User: The target is a DUF2283 domain-containing protein from Chryseobacterium: MKVFDYQNQDGKFIFISKDFPKSIEEKEVNLPKSIVIDYEIKHNATTHELHIKESRNGNILVYDVTNLSHNTLQKLIEDIKKSIRMNNFYLHKHFIPVS

The starting binder is an antibody Fv, with heavy (HC) and light (LC) chains each numbered sequentially: VH: EVQLVQSGPELKKPGASVKVSCKASGYTFTFFDINWVRQAPGQGLEWMGWIDTNTGEPTYADDFKGRFVFSLDTSVSTAYLQISSLKAEDTAVYYCERIFPDSNWGQGTLVTVSS VL: DIQVTQSPSSLSASVGDRVTITCITSTDVYSNVNWYQQKPGKVPKLLISGAKYRQPGVPSRFSGSGSGTDFTLTISSLQPEDVATYYCLQNKYDTRTFGQGTKVEIK

Reply: All structures and binding outcomes here are computer predictions, not measurements.

User: HC Thr28, in CDR-H1, packs against the target's Phe95. Is serine in its place bad news for binding?

Reply: No, it is predicted to be neither good nor bad. Serine still meets Phe95, so threonine's extra methyl seems dispensable. The starting design remains the parent.

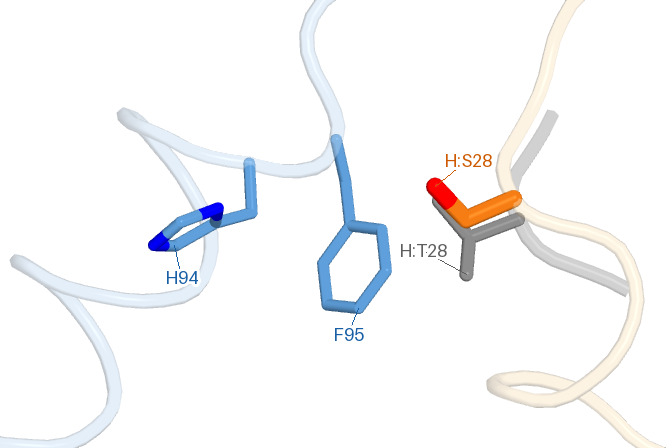
Serine in place of HC Thr28 near target His94 and Phe95, with the old side chain gray, the new one orange and the target's residues blue. Each close-up shows one of several predicted models, with close polar atoms joined by dashes; only those that persist from model to model count as bonds in the text.

User: HC Phe100, in CDR-H3, rests on target Ile37, Ser55, Asn57 and Gly58. Does a variant with leucine there hold the target more tightly?

Reply: Seemingly not; its predicted grip loosens, and the parent stays. No reliable pose emerges. A flat ring may cover this patch, including the exposed backbone at Gly58, better than branched leucine can.

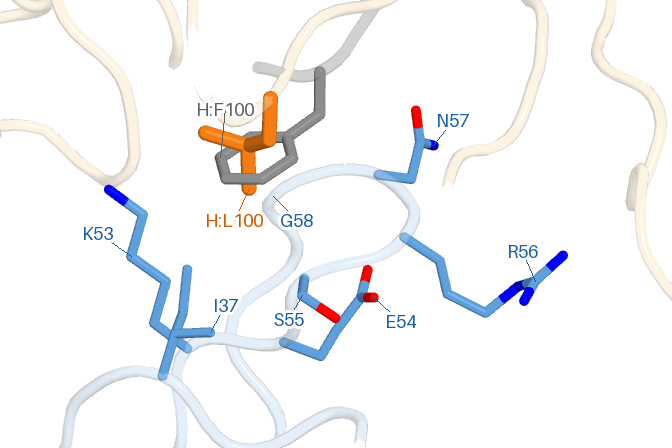
Leucine in place of HC Phe100, with target Ile37 and Ser55 through Gly58.

User: Take phenylalanine in place of HC Asp33, tyrosine in place of HC Phe100 and tryptophan in place of LC Tyr30. Asp33 touches target Asn57 and holds Arg56 by a salt bridge and a backbone hydrogen bond, while Tyr30 lies against target His51 and Val62. Does this combination favour binding or disfavour it?

Reply: Neither, the predictions suggest, so it is not kept. Phe33 gives up the salt bridge but retains the backbone bond, Tyr100 covers the same patch, and Trp30 moves to target Glu40. Gains elsewhere, including a salt bridge from LC Asp28 to target Lys42, may offset the losses.

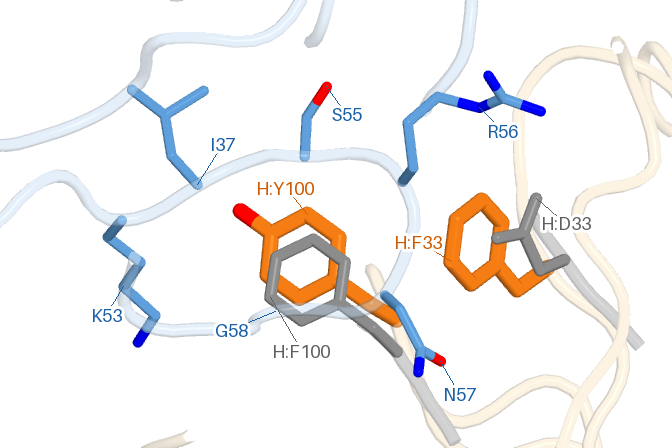
Tyrosine in place of HC Phe100 and phenylalanine in place of HC Asp33, with target Ile37, Arg56 and Asn57.

User: Consider lysine in place of HC Phe31, serine in place of HC Asp33 and asparagine in place of LC Ser31. Phe31 packs against target Tyr90 and Phe95, Asp33 pairs with Arg56, and Ser31 has no lasting contact. Is this bad news?

Reply: No, predicted binding is about unchanged, and the parent stands. Lys31 only grazes the aromatic residues, and LC Asn31 stays out of contact. Ser33 trades the salt bridge for an added hydrogen bond to the Arg56 backbone, so a gain may be masking a loss.

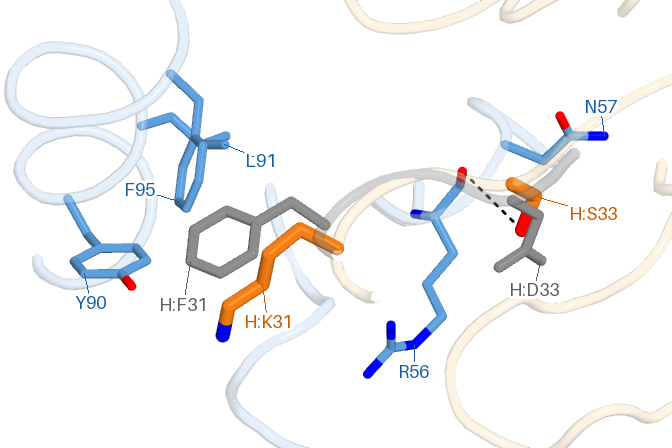
Lysine in place of HC Phe31 and serine in place of HC Asp33, with target Arg56, Tyr90 and Phe95.

User: HC Ile99, in CDR-H3, just brushes target Asn57. Does alanine in its place give a tighter hold?

Reply: Seemingly yes: predicted binding improves, and this variant becomes the parent. Alanine also hardly touches Asn57, but LC Lys92 gains a backbone-to-backbone hydrogen bond with target Ile60. Removing bulk may let the antibody settle more closely against that strand.

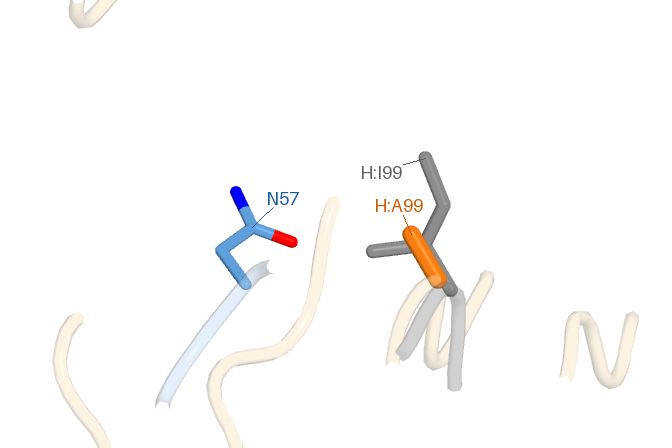
Alanine in place of HC Ile99, beside target Asn57.

User: In this parent, LC Tyr30 of CDR-L1 leans on target Lys42 and His51. Does arginine in its place favour binding or disfavour it?

Reply: It disfavours predicted binding and is dropped. Arginine forms a salt bridge with target Glu49 and a hydrogen bond with His51, but its positive charge sits near Lys42. The backbone bond to Ile60 also passes from LC Lys92 to LC Tyr93. Repulsion from Lys42 plausibly outweighs the new pairing.

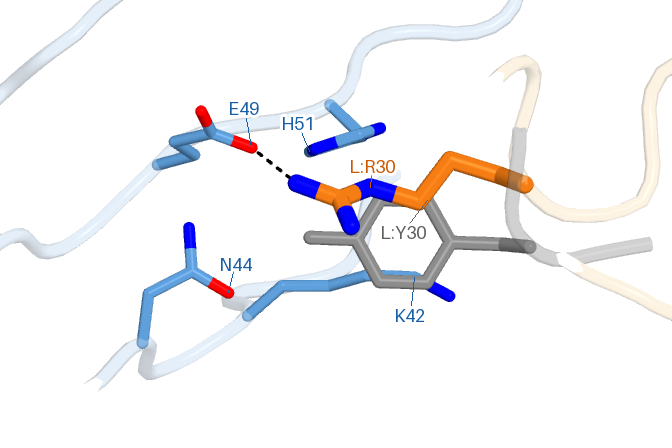
Arginine in place of LC Tyr30, among target Lys42, Glu49 and His51.

User: Take serine in place of HC Asp33, proline in place of HC Asp102 and asparagine in place of LC Tyr93. Asp33 still pairs with target Arg56, Asp102 has no stable contact, and Tyr93 now lies on target Val62. Is that bad news?

Reply: No, it is predicted to be good news, and all three mutations enter the parent. The pose shifts. Ser33 keeps the backbone bond to Arg56, and Pro102 stays clear of the target. LC Asn93 and Asn91 make backbone hydrogen bonds with target Asn59, LC Asn32 bonds to the Ile60 backbone, and LC Tyr30 moves onto Val62. Better pairing along this strand could explain the gain, though no single mutation can be credited.

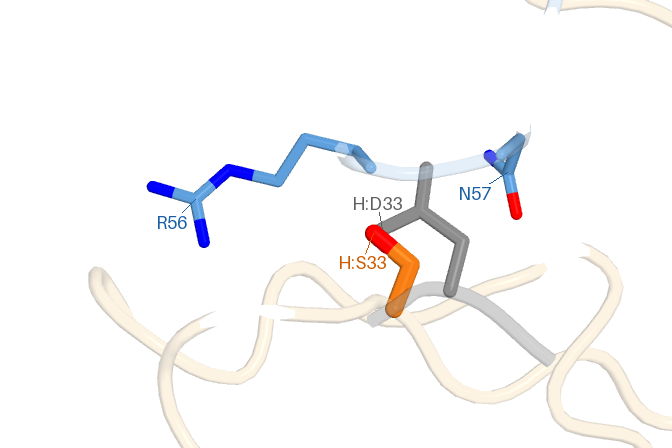
Serine in place of HC Asp33, beside target Arg56 and Asn57.

User: HC Asn54 grazes target Arg56, and LC Asn93 has that bond to Asn59. Does glutamine in place of Asn54, with threonine in place of Asn93, tighten the hold?

Reply: Seemingly not; the modelled grip weakens, so neither is kept. Gln54 loses touch with the target, while Thr93 preserves the backbone bond. These small contact changes do not really explain the decline.

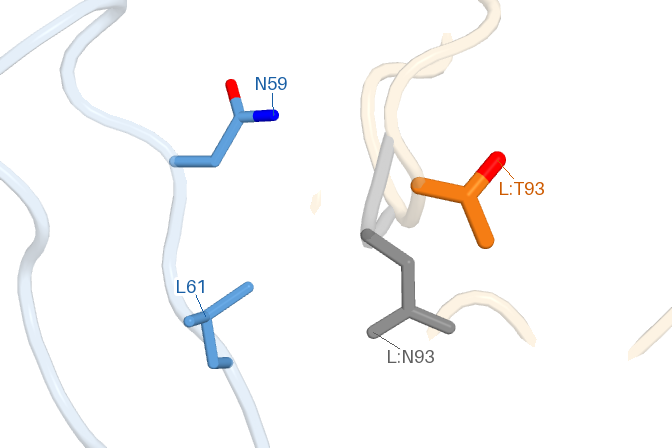
Threonine in place of LC Asn93, near target Asn59 and Leu61.

User: What about valine in place of HC Phe32, tyrosine in place of HC Phe100 and tyrosine in place of LC Arg96? Phe32 lightly touches target Ser55, Arg56 and Leu91, Phe100 covers its usual patch, and Arg96 hydrogen-bonds to target Asn59. Is binding favoured or disfavoured?

Reply: Strongly disfavoured in the prediction, so the parent stays. The pose moves: Val32 misses Leu91, Tyr100 leaves Asn57, and LC Asn93 loses its bond to Asn59, although Tyr96 makes one. Tyr100 appears earlier in a variant with no net loss, so it cannot simply take the blame.

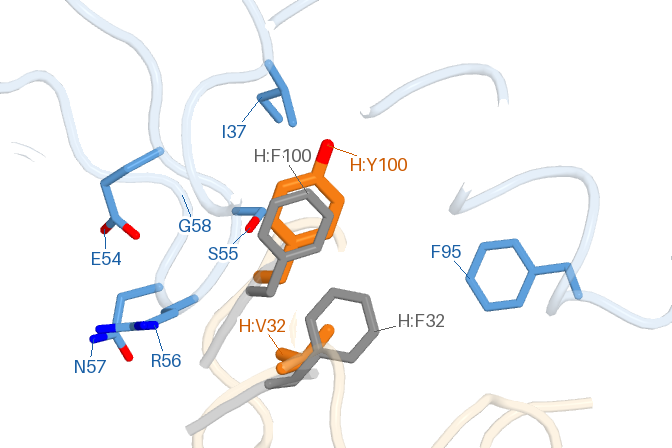
Tyrosine in place of HC Phe100 and valine in place of HC Phe32, with target Ile37, Ser55, Arg56 and Asn57.

User: Consider tryptophan in place of HC Phe100, threonine in place of LC Asn32 and phenylalanine in place of LC Asn93. Phe100 packs by target Gly58, and the asparagines bond to target Ile60 and Asn59 respectively. Is this bad news?

Reply: Yes, very bad news for predicted binding, and the variant is set aside. It has no dependable pose. Tryptophan may be too large, or threonine too short to reach Ile60, but the effects cannot be separated.

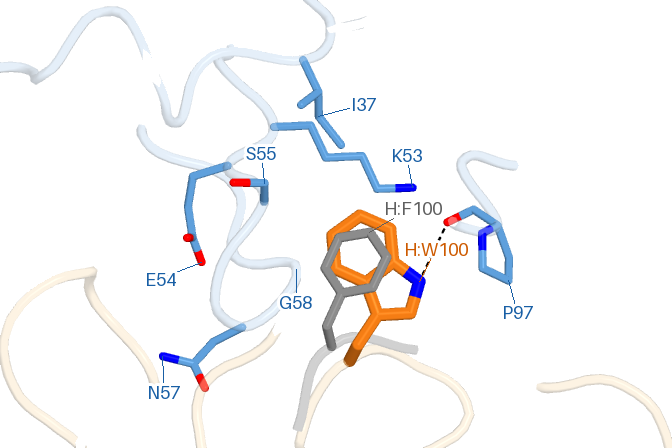
Tryptophan in place of HC Phe100, with target Ile37, Ser55, Asn57 and Gly58.

User: HC Pro101 skims target Asn57 and Gly58, and LC Asp94 has no regular contact. Does threonine in place of Pro101, with glutamate in place of Asp94, hold on more tightly?

Reply: Seemingly not; the predicted grip is far looser, and the parent is retained. Thr101 loses contact, and Glu94 only grazes target Asn59. Neighbouring HC Phe100 comes off Asn57 and Gly58, which suggests that proline's rigidity helps position the ring, though Glu94 may contribute.

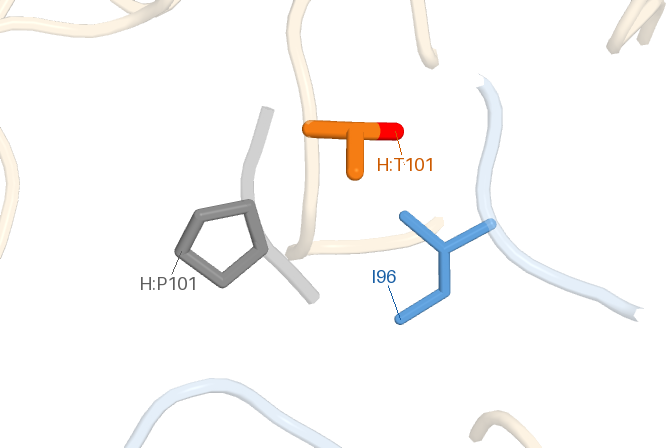
Threonine in place of HC Pro101 near target Ile96, with the old binder laid onto the new pose.

User: HC Ala99 makes only faint contact with target Asn57. Does lysine in its place favour binding or disfavour it?

Reply: It sharply disfavours predicted binding and is rejected. No convincing pose remains. Since alanine also outperforms isoleucine, there is probably little room here, and lysine brings a positive charge toward target Arg56 as well.

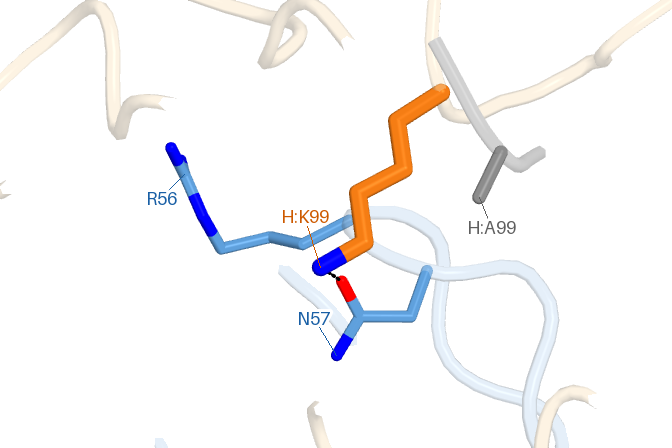
Lysine in place of HC Ala99, near target Arg56 and Asn57.

User: HC Asp52, in CDR-H2, forms a salt bridge with target Arg56, and HC Pro101 skims Asn57 and Gly58. Is glutamate in place of Asp52, with leucine in place of Pro101, bad news?

Reply: Yes, predicted binding falls a long way, so the parent stands. Glu52 loses the salt bridge despite having the same charge. Leu101 reaches target Leu91, but the pose shifts and LC Asn91 lets go of Asn59. Both the acid's length and the proline's shape may matter.

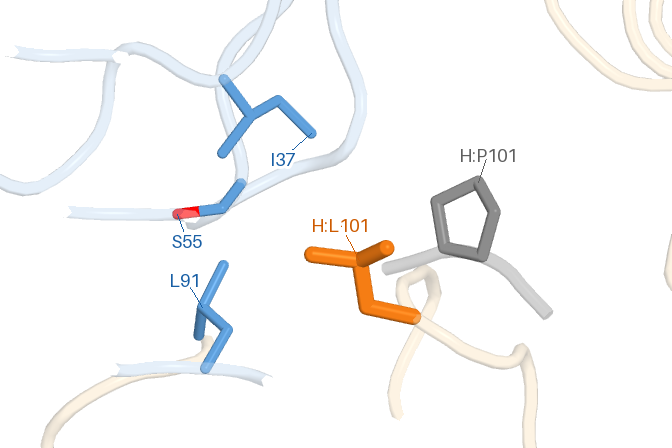
Leucine in place of HC Pro101, with target Ile37, Ser55 and Leu91 and the old binder laid onto the new pose.

User: HC Phe31 now makes a backbone hydrogen bond with target Arg56. Does lysine in its place, alone this time, give a tighter hold?

Reply: Seemingly not; the computed grip slackens, and phenylalanine stays. Lys31 merely brushes Ser55 and Arg56. HC Ser33 gains a bond to Arg56, but LC Asn32 and Asn91 lose bonds along the target strand. A positive charge probably suits this neighbourhood poorly, a cost that accompanying mutations may hide in the earlier Lys31 variant.

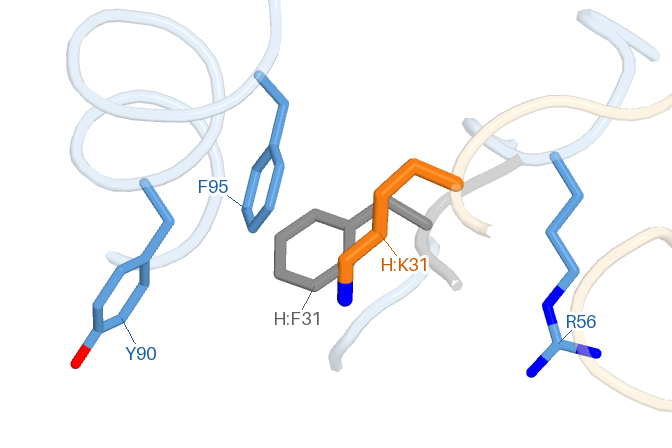
Lysine in place of HC Phe31, with target Arg56, Tyr90 and Phe95.

User: HC Thr28 now grazes target His94, and LC Arg96, in CDR-L3, hydrogen-bonds to target Asn59. Does proline in place of Thr28, with phenylalanine in place of Arg96, favour binding or disfavour it?

Reply: It favours predicted binding, and both are kept. Pro28 packs against target Phe95 and Phe96 against Asn57, while HC Ser33 gains hydrogen bonds to Asn57 and the Arg56 backbone. Closer packing at both sites plausibly outweighs the lost bonds to Asn59, though each mutation's share is unknown.

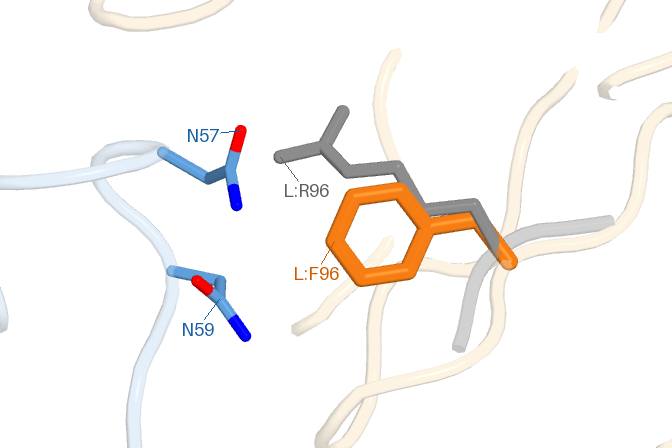
Phenylalanine in place of LC Arg96, beside target Asn57 and Asn59.

User: Which design is best overall, and what does this target want from a binder?

Reply: That last variant is best: VH: EVQLVQSGPELKKPGASVKVSCKASGYPFTFFSINWVRQAPGQGLEWMGWIDTNTGEPTYADDFKGRFVFSLDTSVSTAYLQISSLKAEDTAVYYCERAFPPSNWGQGTLVTVSS VL: DIQVTQSPSSLSASVGDRVTITCITSTDVYSNVNWYQQKPGKVPKLLISGAKYRQPGVPSRFSGSGSGTDFTLTISSLQPEDVATYYCLQNKNDTFTFGQGTKVEIK

It carries HC Pro28, Ser33, Ala99 and Pro102, with LC Asn93 and Phe96. It is predicted to bind far better than the start, with moderate confidence in the interface.

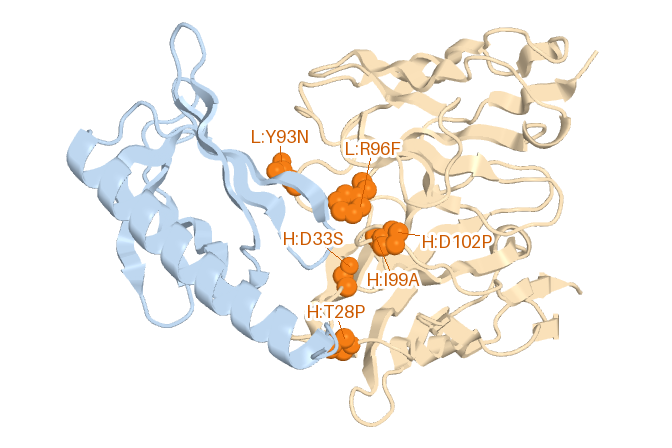
The whole final complex, with the target pale blue, the binder pale orange and the side chains that differ from the start as orange spheres.

The predictions favour a hold centred on the target's Ser55–Asn57 loop and the strand after it. Target Arg56 is served by a short acid at HC 52 and backbone bonding at HC 33, where serine works without a charge. Target Asn57 takes hydrogen bonds from HC Ser33 and Asn35, and packing from LC Phe96. HC 100 suits a phenylalanine-sized ring over Ile37 and Gly58, flanked by small Ala99 and rigid Pro101.

Along the strand, the favoured arrangement has LC Asn32, Asn91 and Asn93 bonding to target Asn59 and Ile60, with LC Tyr30 on Val62. The helix bearing Leu91 and Phe95 is met by nonpolar rings at HC 28, 31 and 32.

The predictions argue against bulk at HC 99, leucine at HC 100, and positive charges at HC 31 or LC 30. Replacing HC Pro101, Asp52 or LC Asn32 also looks risky, although those mutations appear only in combinations.